# Side-chain swaps in a minibinder for a TfoX N-terminal domain-containing protein

The target was a bacterial TfoX N-terminal domain-containing protein.

Target sequence: MTLDRRFASVSANLVAQDPAVEQGRMLHAPGLKISGKFFAFASREDLYVKLPAARVHELLDSGAGRPCEIRKGSPMREWIRLDPIDEDACVAYVNEARDFVARQPRR

Starting binder sequence: SNKMTEEEINELINKMLAQIVDGIFDTDAGEEEDPEKLPEAFMKEAAKLIPKVYKEFKEEGLLDKLPENASEEVLDEVGEVIKKIIQQ

Here is the predicted structure of the unmutated complex.
Amino acid sequence: MTLDRRFASVSANLVAQDPAVEQGRMLHAPGLKISGKFFAFASREDLYVKLPAARVHELLDSGAGRPCEIRKGSPMREWIRLDPIDEDACVAYVNEARDFVARQPRR
Amino acid sequence: SNKMTEEEINELINKMLAQIVDGIFDTDAGEEEDPEKLPEAFMKEAAKLIPKVYKEFKEEGLLDKLPENASEEVLDEVGEVIKKIIQQ
Repeated sequence: MTLDRRFASVSANLVAQDPAVEQGRMLHAPGLKISGKFFAFASREDLYVKLPAARVHELLDSGAGRPCEIRKGSPMREWIRLDPIDEDACVAYVNEARDFVARQPRR
Repeated sequence: SNKMTEEEINELINKMLAQIVDGIFDTDAGEEEDPEKLPEAFMKEAAKLIPKVYKEFKEEGLLDKLPENASEEVLDEVGEVIKKIIQQ
């Protein structure tokens, strides 16, 4: 099963479970928002999730994730690029990101 | 010395880019479904955030060693990189 298919399944389940979560598209990539803010999207078989900077550092240091870069040398502090090993890992990352973004102050 | 090197200016631009794009992701500009309107919507939000992020960096002292003649070049490069994101 590809990541794109896995993300679609995870997204549908999360939207069904959490009324604050909705599907969206960021630059044509399928994604998820909570209360209007993106916390996850899937692009070119990679999962991108928004997480606290300390957690991003941890994932980079362990080798579990790669930088989400605007260009070489421009990593985003609170976004990480991931290739989850299975659906349970994908769900865990997506839920972690949802919880992080949900507790951020509104504008 | 007292002023930023070219490498330090590049690192500054990279940090600004990351913060500006993070801000754009908090809007609905990237969700524009009409491919002819998507670049306009994205750049409209970028045009608001670029001066805001520049001002925030200045207030935090991150621009204190930037040569005064480099500020326009920084802003121009930030804008050009963001345009390239849309063209992918």

Every structure and binding outcome described here was predicted by computation, and none was measured.

## Round 1: N14->I + E31->M

In the binder's first helix, N14 hydrogen-bonded to target R71 and lay against the loop at G73 and S74, bonding to both. Binder loop residue E31 touched target F38 and formed a salt bridge with K33.

The short version for this pair was much worse predicted binding. No reliable complex emerged, perhaps because neither hydrophobic side chain could replace the polar bonds removed.

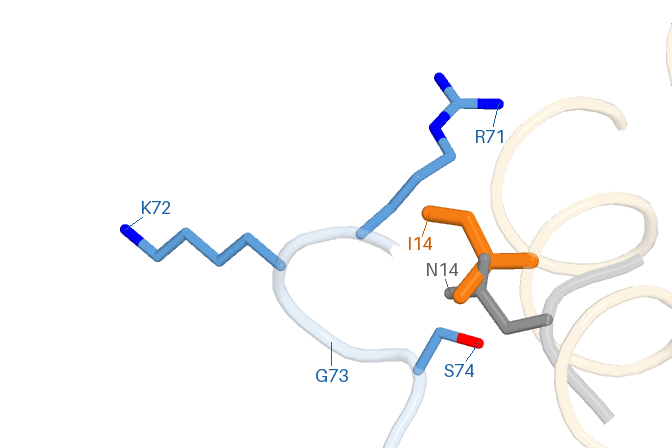
N14->I beside target R71, G73 and S74, with the old side chain gray, the new one orange and the target's residues blue. In every panel, a dashed line is a polar contact in that particular model; some don't hold up in repeat predictions, and the text doesn't count them.

## Round 2: N10->E + D22->V

Both positions lay in the first helix, where N10 hydrogen-bonded to target R71, and D22 paired with target K50 and touched M76.

Given these swaps, the binder was predicted to bind far worse, and its position became uncertain. Valine removed a charge that suited lysine, making it the more obvious suspect, though it was not tested alone.

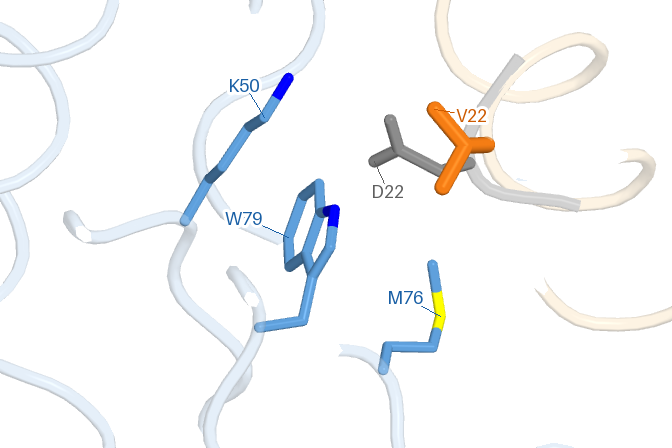
D22->V near target K50, M76 and W79.

## Round 3: G30->Y + E77->K

Binder G30, ending the first helix, shared a backbone hydrogen bond with target L27. In the third helix, E77 formed a salt bridge with target R71.

The changes brought a predicted decline in binding. Y30 lost the backbone bond and only grazed target F38, K77 scarcely reached R71, and binder V81 also lost contact with that arginine. Repulsion between the positive charges may have loosened this patch.

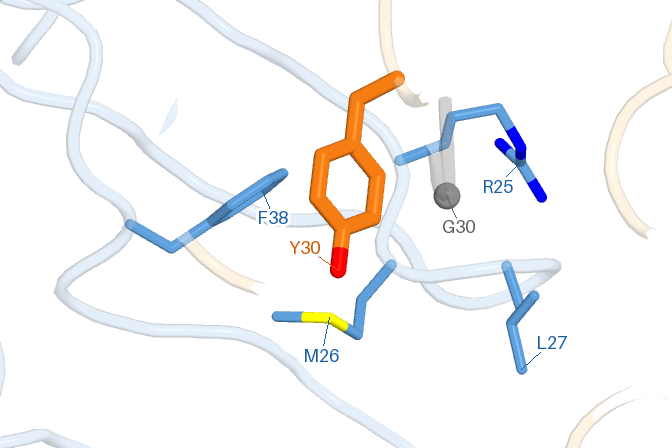
G30->Y with target R25, M26, L27 and F38.

## Round 4: N10->K + F25->I

Binder N10 bonded to target R71, while F25, farther along the first helix, rested against target M26, M76 and W79.

In short, predicted binding was much worse, with no dependable placement on the target. Lysine may have been repelled by R71, but its effect could not be separated from the loss of the aromatic ring.

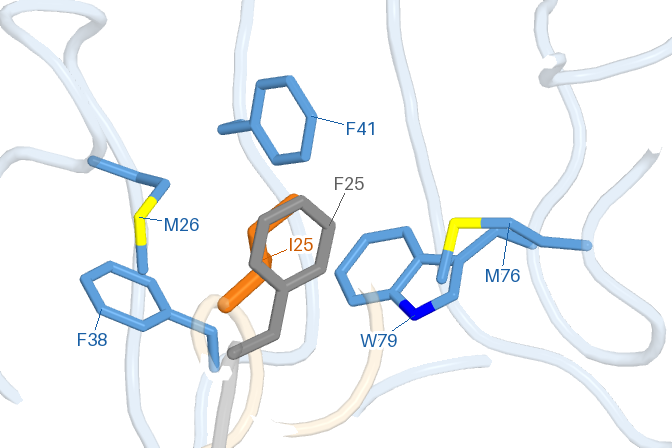
F25->I among target M26, F38, F41, M76 and W79.

## Round 5: N10->I + N14->K

These binder asparagines, a helical turn apart, both hydrogen-bonded to target R71, and N14 also held G73 and S74.

With both replaced, the binder was expected to bind far worse, and no trustworthy complex was found. Neither new side chain could accept a hydrogen bond from arginine, which plausibly left R71 poorly accommodated.

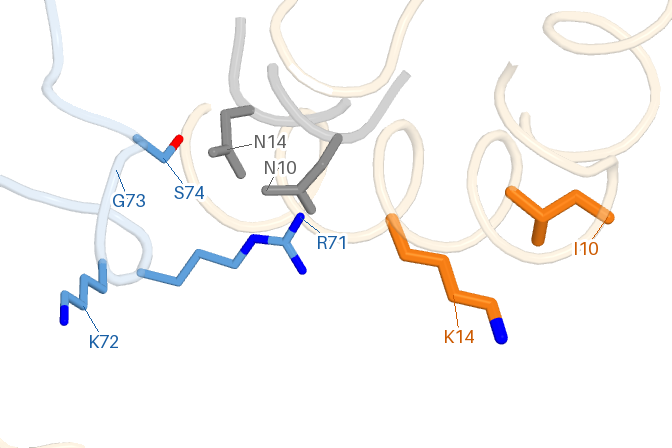
N14->K and N10->I beside the target loop from R71 to S74.

## Round 6: N14->K + P39->E + F42->Y + I86->L

Binder N14 held target R71, G73 and S74, and second-helix F42 leaned on target L27. Neither P39 in that helix nor I86 in the third had a steady target contact.

The predicted result was weaker binding. K14 kept G73 but lost R71 and S74. Y42 added hydrogen bonds to the backbone of target R25 and L27, L86 met L27 and bonded to H28 through its backbone, and E39 brushed H28. These gains apparently failed to offset the losses at position 14 and a new proximity between like-charged binder E31 and target E22.

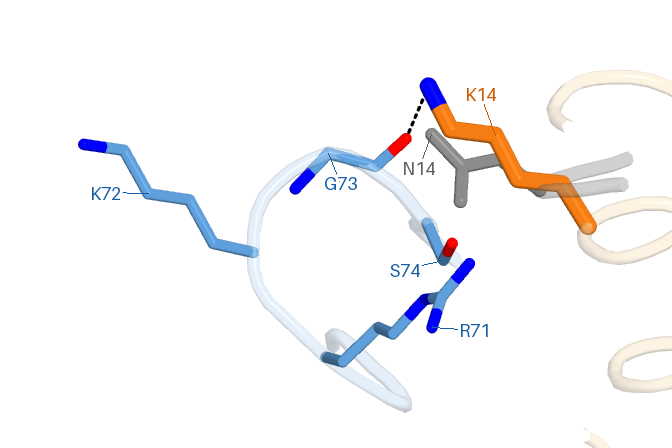
N14->K with target R71, K72, G73 and S74.

## Round 7: D26->N + F42->D + E77->R + I85->V

Binder D26 and E77 formed salt bridges with target K50 and R71, respectively. F42 touched target L27, and third-helix I85 touched target I70.

The verdict was much poorer predicted binding, without a credible bound arrangement. The swaps removed acidic partners, placed an arginine near R71 and reduced hydrophobic surface, any of which could have contributed.

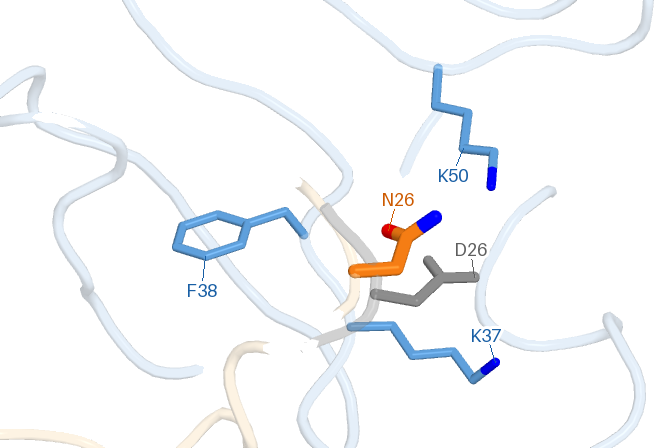
D26->N near target K37, F38 and K50.

## Round 8: N10->Q + N14->D

Binder N10 and N14 shared target R71, with N14 also bonding to G73 and S74.

A binder carrying these swaps was predicted to bind worse. Q10 still bonded to R71, and D14 formed a salt bridge with it and retained S74, but contact with G73 vanished. Unlike asparagine, aspartate has no side-chain donor for a backbone carbonyl, which may have mattered more than the added charge.

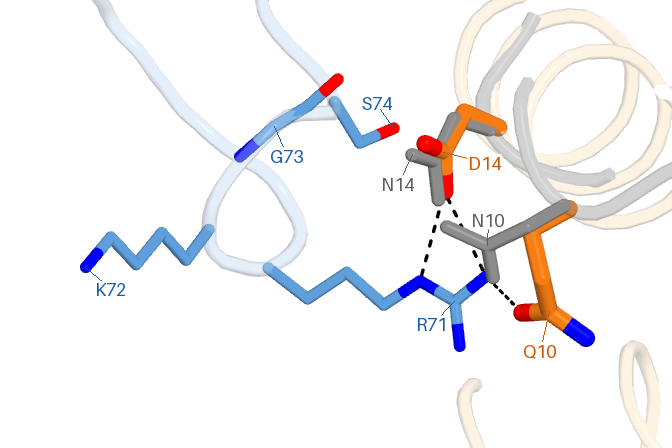
N14->D and N10->Q beside target R71, G73 and S74.

## Round 9: T27->Y + D28->F

Late in the binder's first helix, T27 grazed target F38 and D28 had no lasting target contact.

These changes improved predicted binding, and the variant became the working design. Y27 had no steady partner, and F28 only brushed target R25 and L27. Hydrophobic bulk may have suited this edge, but such faint contacts did not explain the gain.

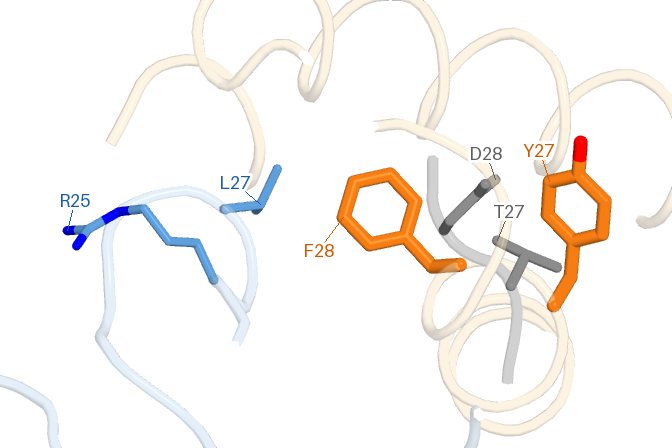
D28->F and T27->Y with target R25 and L27.

## Round 10: N10->D + F25->I + V78->L + I86->V

Binder N10 bonded to target R71, and F25 rested on target M26, M76 and W79. In the third helix, V78 had no steady target contact, while I86 skimmed target L27 and H28.

Put briefly, modelled binding was better, and all four swaps were carried forward. D10 formed a salt bridge with R71. I25 kept M26 and W79, exchanging M76 for target F38 and F41, and binder F28 and F42 both gained M26. L78 stayed clear of the target, V86 brushed L27, and binder D26 lost its bridge to target K50.

Better hydrophobic packing and charge pairing were both plausible causes. The presence of I25 here suggested that N10->K had been the greater liability in round 4, although the surrounding sequence differed.

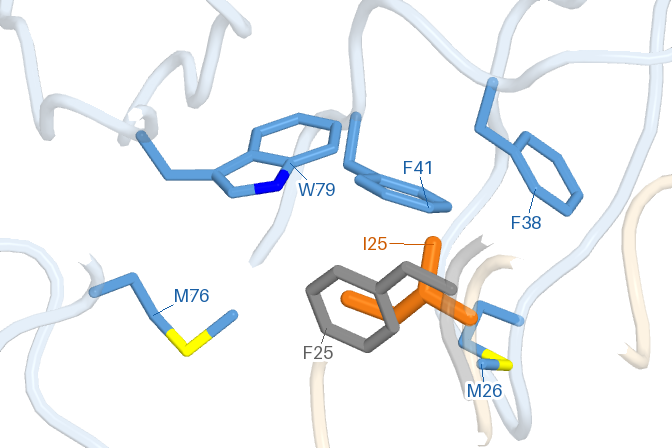
F25->I with target M26, F38, F41, M76 and W79.

## Round 11: A18->P + I85->L

Midway along the binder's first helix, A18 lightly touched target I70, S74, P75 and M76. I85 by now only skimmed target L27 and I70.

With this pair, the binder was expected to bind far worse, and it could not be placed reliably. Proline interrupts helical hydrogen bonding and may have distorted the helix carrying much of the interface.

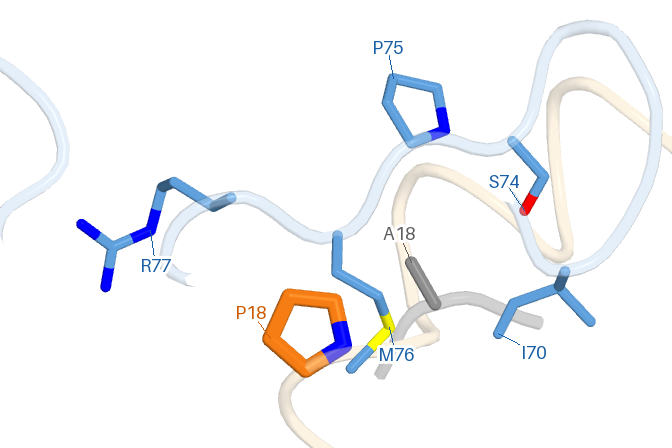
A18->P beside target I70, S74, P75 and M76.

## Round 12: D10->E + F28->L

Binder D10 formed a salt bridge with target R71, and F28 lay against target M26.

The outcome was an improvement in predicted binding, and the working design took both swaps. L28 kept M26, but E10 only grazed R71, and binder I25 lost target W79. The contacts thus offered no explanation, though glutamate and leucine both favor helices. The tolerance of E10 also strengthened the suspicion against D22->V in round 2.

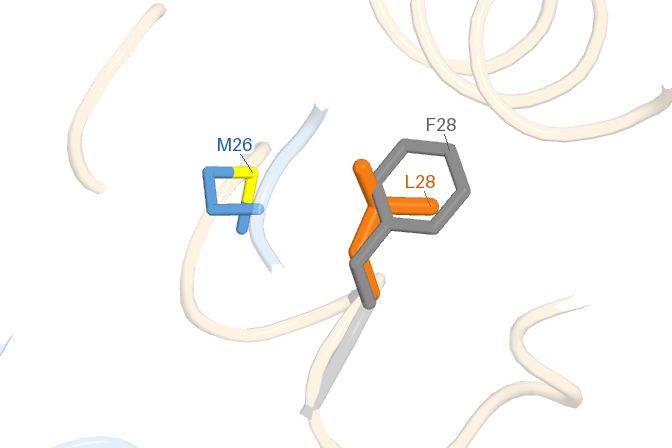
F28->L against target M26.

## Round 13: E10->D + A18->P

Binder E10 made faint contact with target R71, as A18 did with target I70 and the stretch from S74 to M76.

The short answer was far weaker predicted binding, with no convincing complex. Since D10 had been accommodated earlier, helix disruption by proline was the likelier cause.

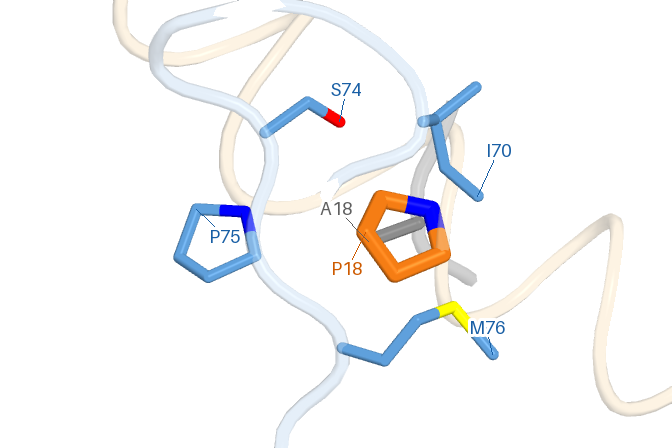
A18->P near target I70, S74, P75 and M76.

## Round 14: D22->E + P35->A

Binder D22 touched target M76, no longer pairing with K50. P35, at the start of the second helix, rested against target R25.

Given these swaps, the binder was expected to bind much worse, and its placement was unresolved. Since valine and glutamate had both accompanied large declines, position 22 may need a side chain that is both short and polar. Losing proline could equally have altered the start of the second helix.

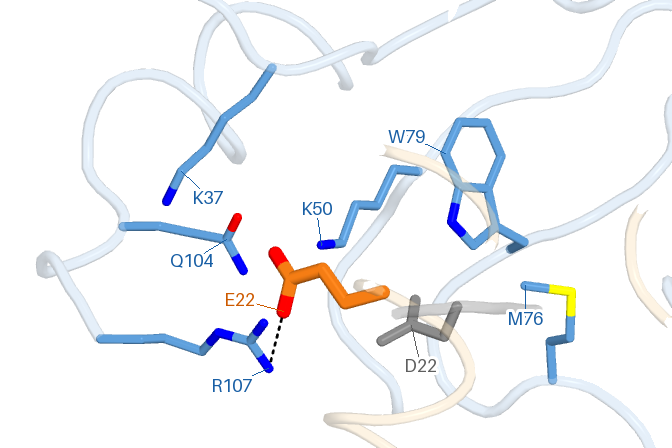
D22->E with nearby target residues including K50, M76 and W79.

## Round 15: I13->V + N14->K + A18->S + P39->L

Binder N14 held target R71, G73 and S74. The other contacts were light: I13 with target R71, A18 with I70 and S74 to M76, and P39 with L27.

The changes produced a steep predicted decline. The binder adopted a different pose, in which none of the new residues steadily touched the target. Losing the bonds of N14 was a plausible cause, consistent with earlier swaps there.

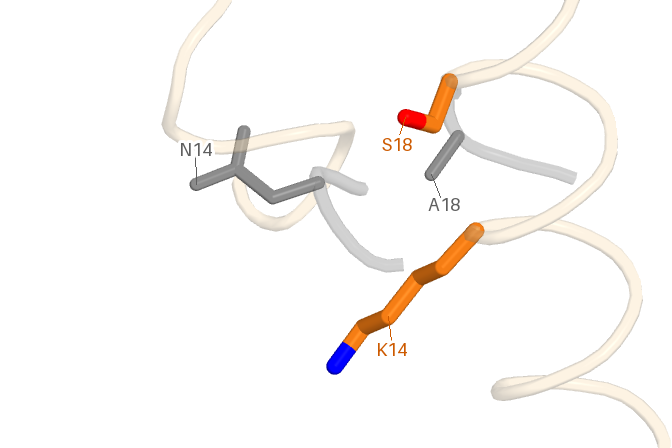
N14->K and A18->S in the binder.

## Round 16: K3->F + A18->P

Binder K3, in the N-terminal loop, had no steady target contact, whereas A18 sat lightly against target I70 and S74 to M76.

In brief, computed binding was far worse, and no reliable pose emerged. Proline at position 18 had now given this result with three different companions, strongly suggesting that the helix could not tolerate it.

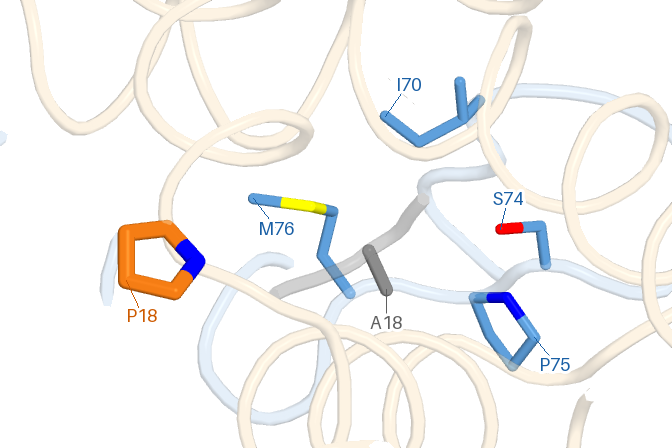
A18->P facing target I70, S74, P75 and M76.

## Round 17: P39->A + F42->Y

In the binder's second helix, P39 brushed target L27, and F42 lay against both M26 and L27.

So altered, the binder was predicted to bind much worse, with no well-defined complex. A hydroxyl may have been costly in this hydrophobic patch, despite its bonds in round 6. However, P39 was replaced in both rounds, so tyrosine could not be singled out.

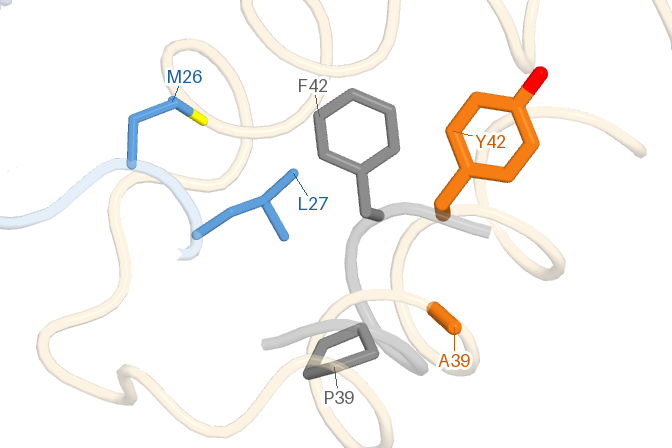
F42->Y and P39->A beside target M26 and L27.

## Round 18: I25->L + E33->K

Binder I25 nestled against target M26, F38 and F41. Binder loop residue E33 touched target G24, bonded to the backbone of R25 and formed a salt bridge with target K33.

The effect on predicted binding was a decline. L25 kept M26 and reached W79 but lost both phenylalanines, while the binder's new lysine made no steady contact. Both the altered branching and the charge reversal may have contributed.

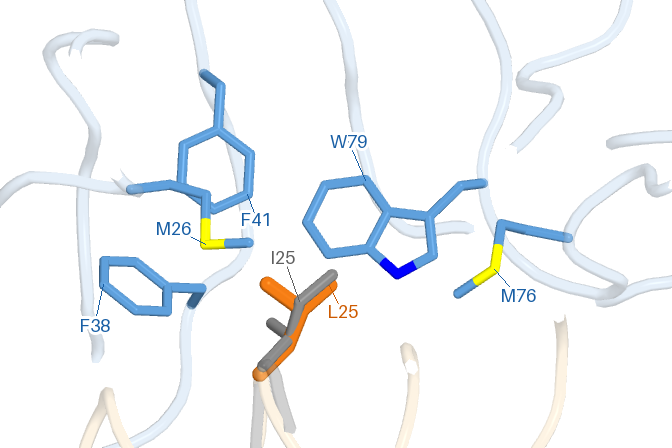
I25->L among target M26, F38, F41, M76 and W79.

## Round 19: D26->Y + I85->M

Binder D26 grazed target K50 and R107, and I85 grazed target L27 and I70.

The short version was much worse predicted binding, with no dependable pose. Such light contacts explained little, although tyrosine removed an acid from basic surroundings, and every replacement of I85 had accompanied a large decline.

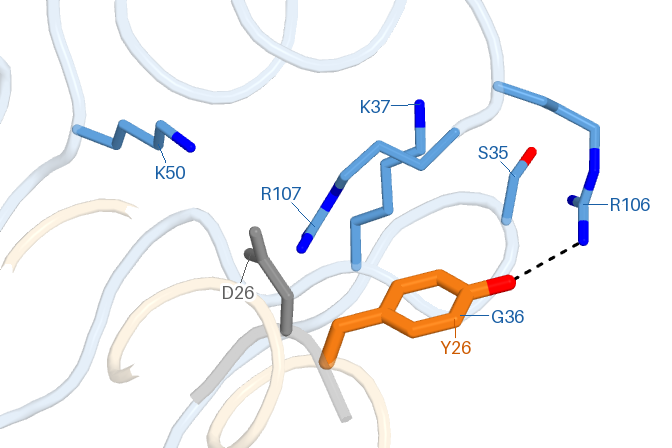
D26->Y with nearby target residues including K37, K50 and R107.

## The resulting design

The best design came from round 12 and differed from the start by N10->E + F25->I + T27->Y + D28->L + V78->L + I86->V. Its interface was modelled with confidence, and its predicted binding was far better than that of the starting binder.

Final binder sequence: SNKMTEEEIEELINKMLAQIVDGIIDYLAGEEEDPEKLPEAFMKEAAKLIPKVYKEFKEEGLLDKLPENASEEVLDELGEVIKKIVQQ

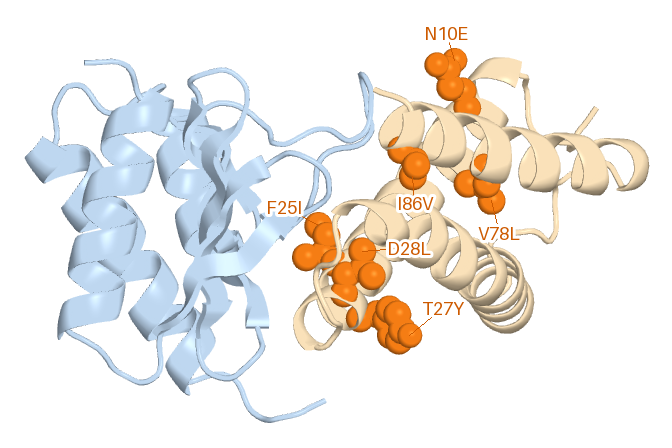
The whole final complex, with the target pale blue, the binder pale orange and side chains differing from the start shown as orange spheres.

## What the predictions favor

Because swaps were always made together, preferences at single positions remained inferences. Around target R71, the predictions favored asparagine at binder position 14, which also bonded to G73 and S74, acidic residues at 10 and 77, and hydrophobic support from L17 and V81.

Across the target's nonpolar surface, they favored binder V21 against I70 and M76, I25 against M26, F38 and F41, L28 against M26, and L38 and F42 against L27. Binder E33 supplied an acid for target K33, which A29 also bonded through its backbone, while the short D22 met target M76 and the rigid P35 met target R25.

The predictions argued against proline at binder position 18, replacement of N14, and positive charges facing target R71 or K33. More tentatively, they favored leaving binder D22, D26, P39, F42 and I85 unchanged, even where their contacts looked slight.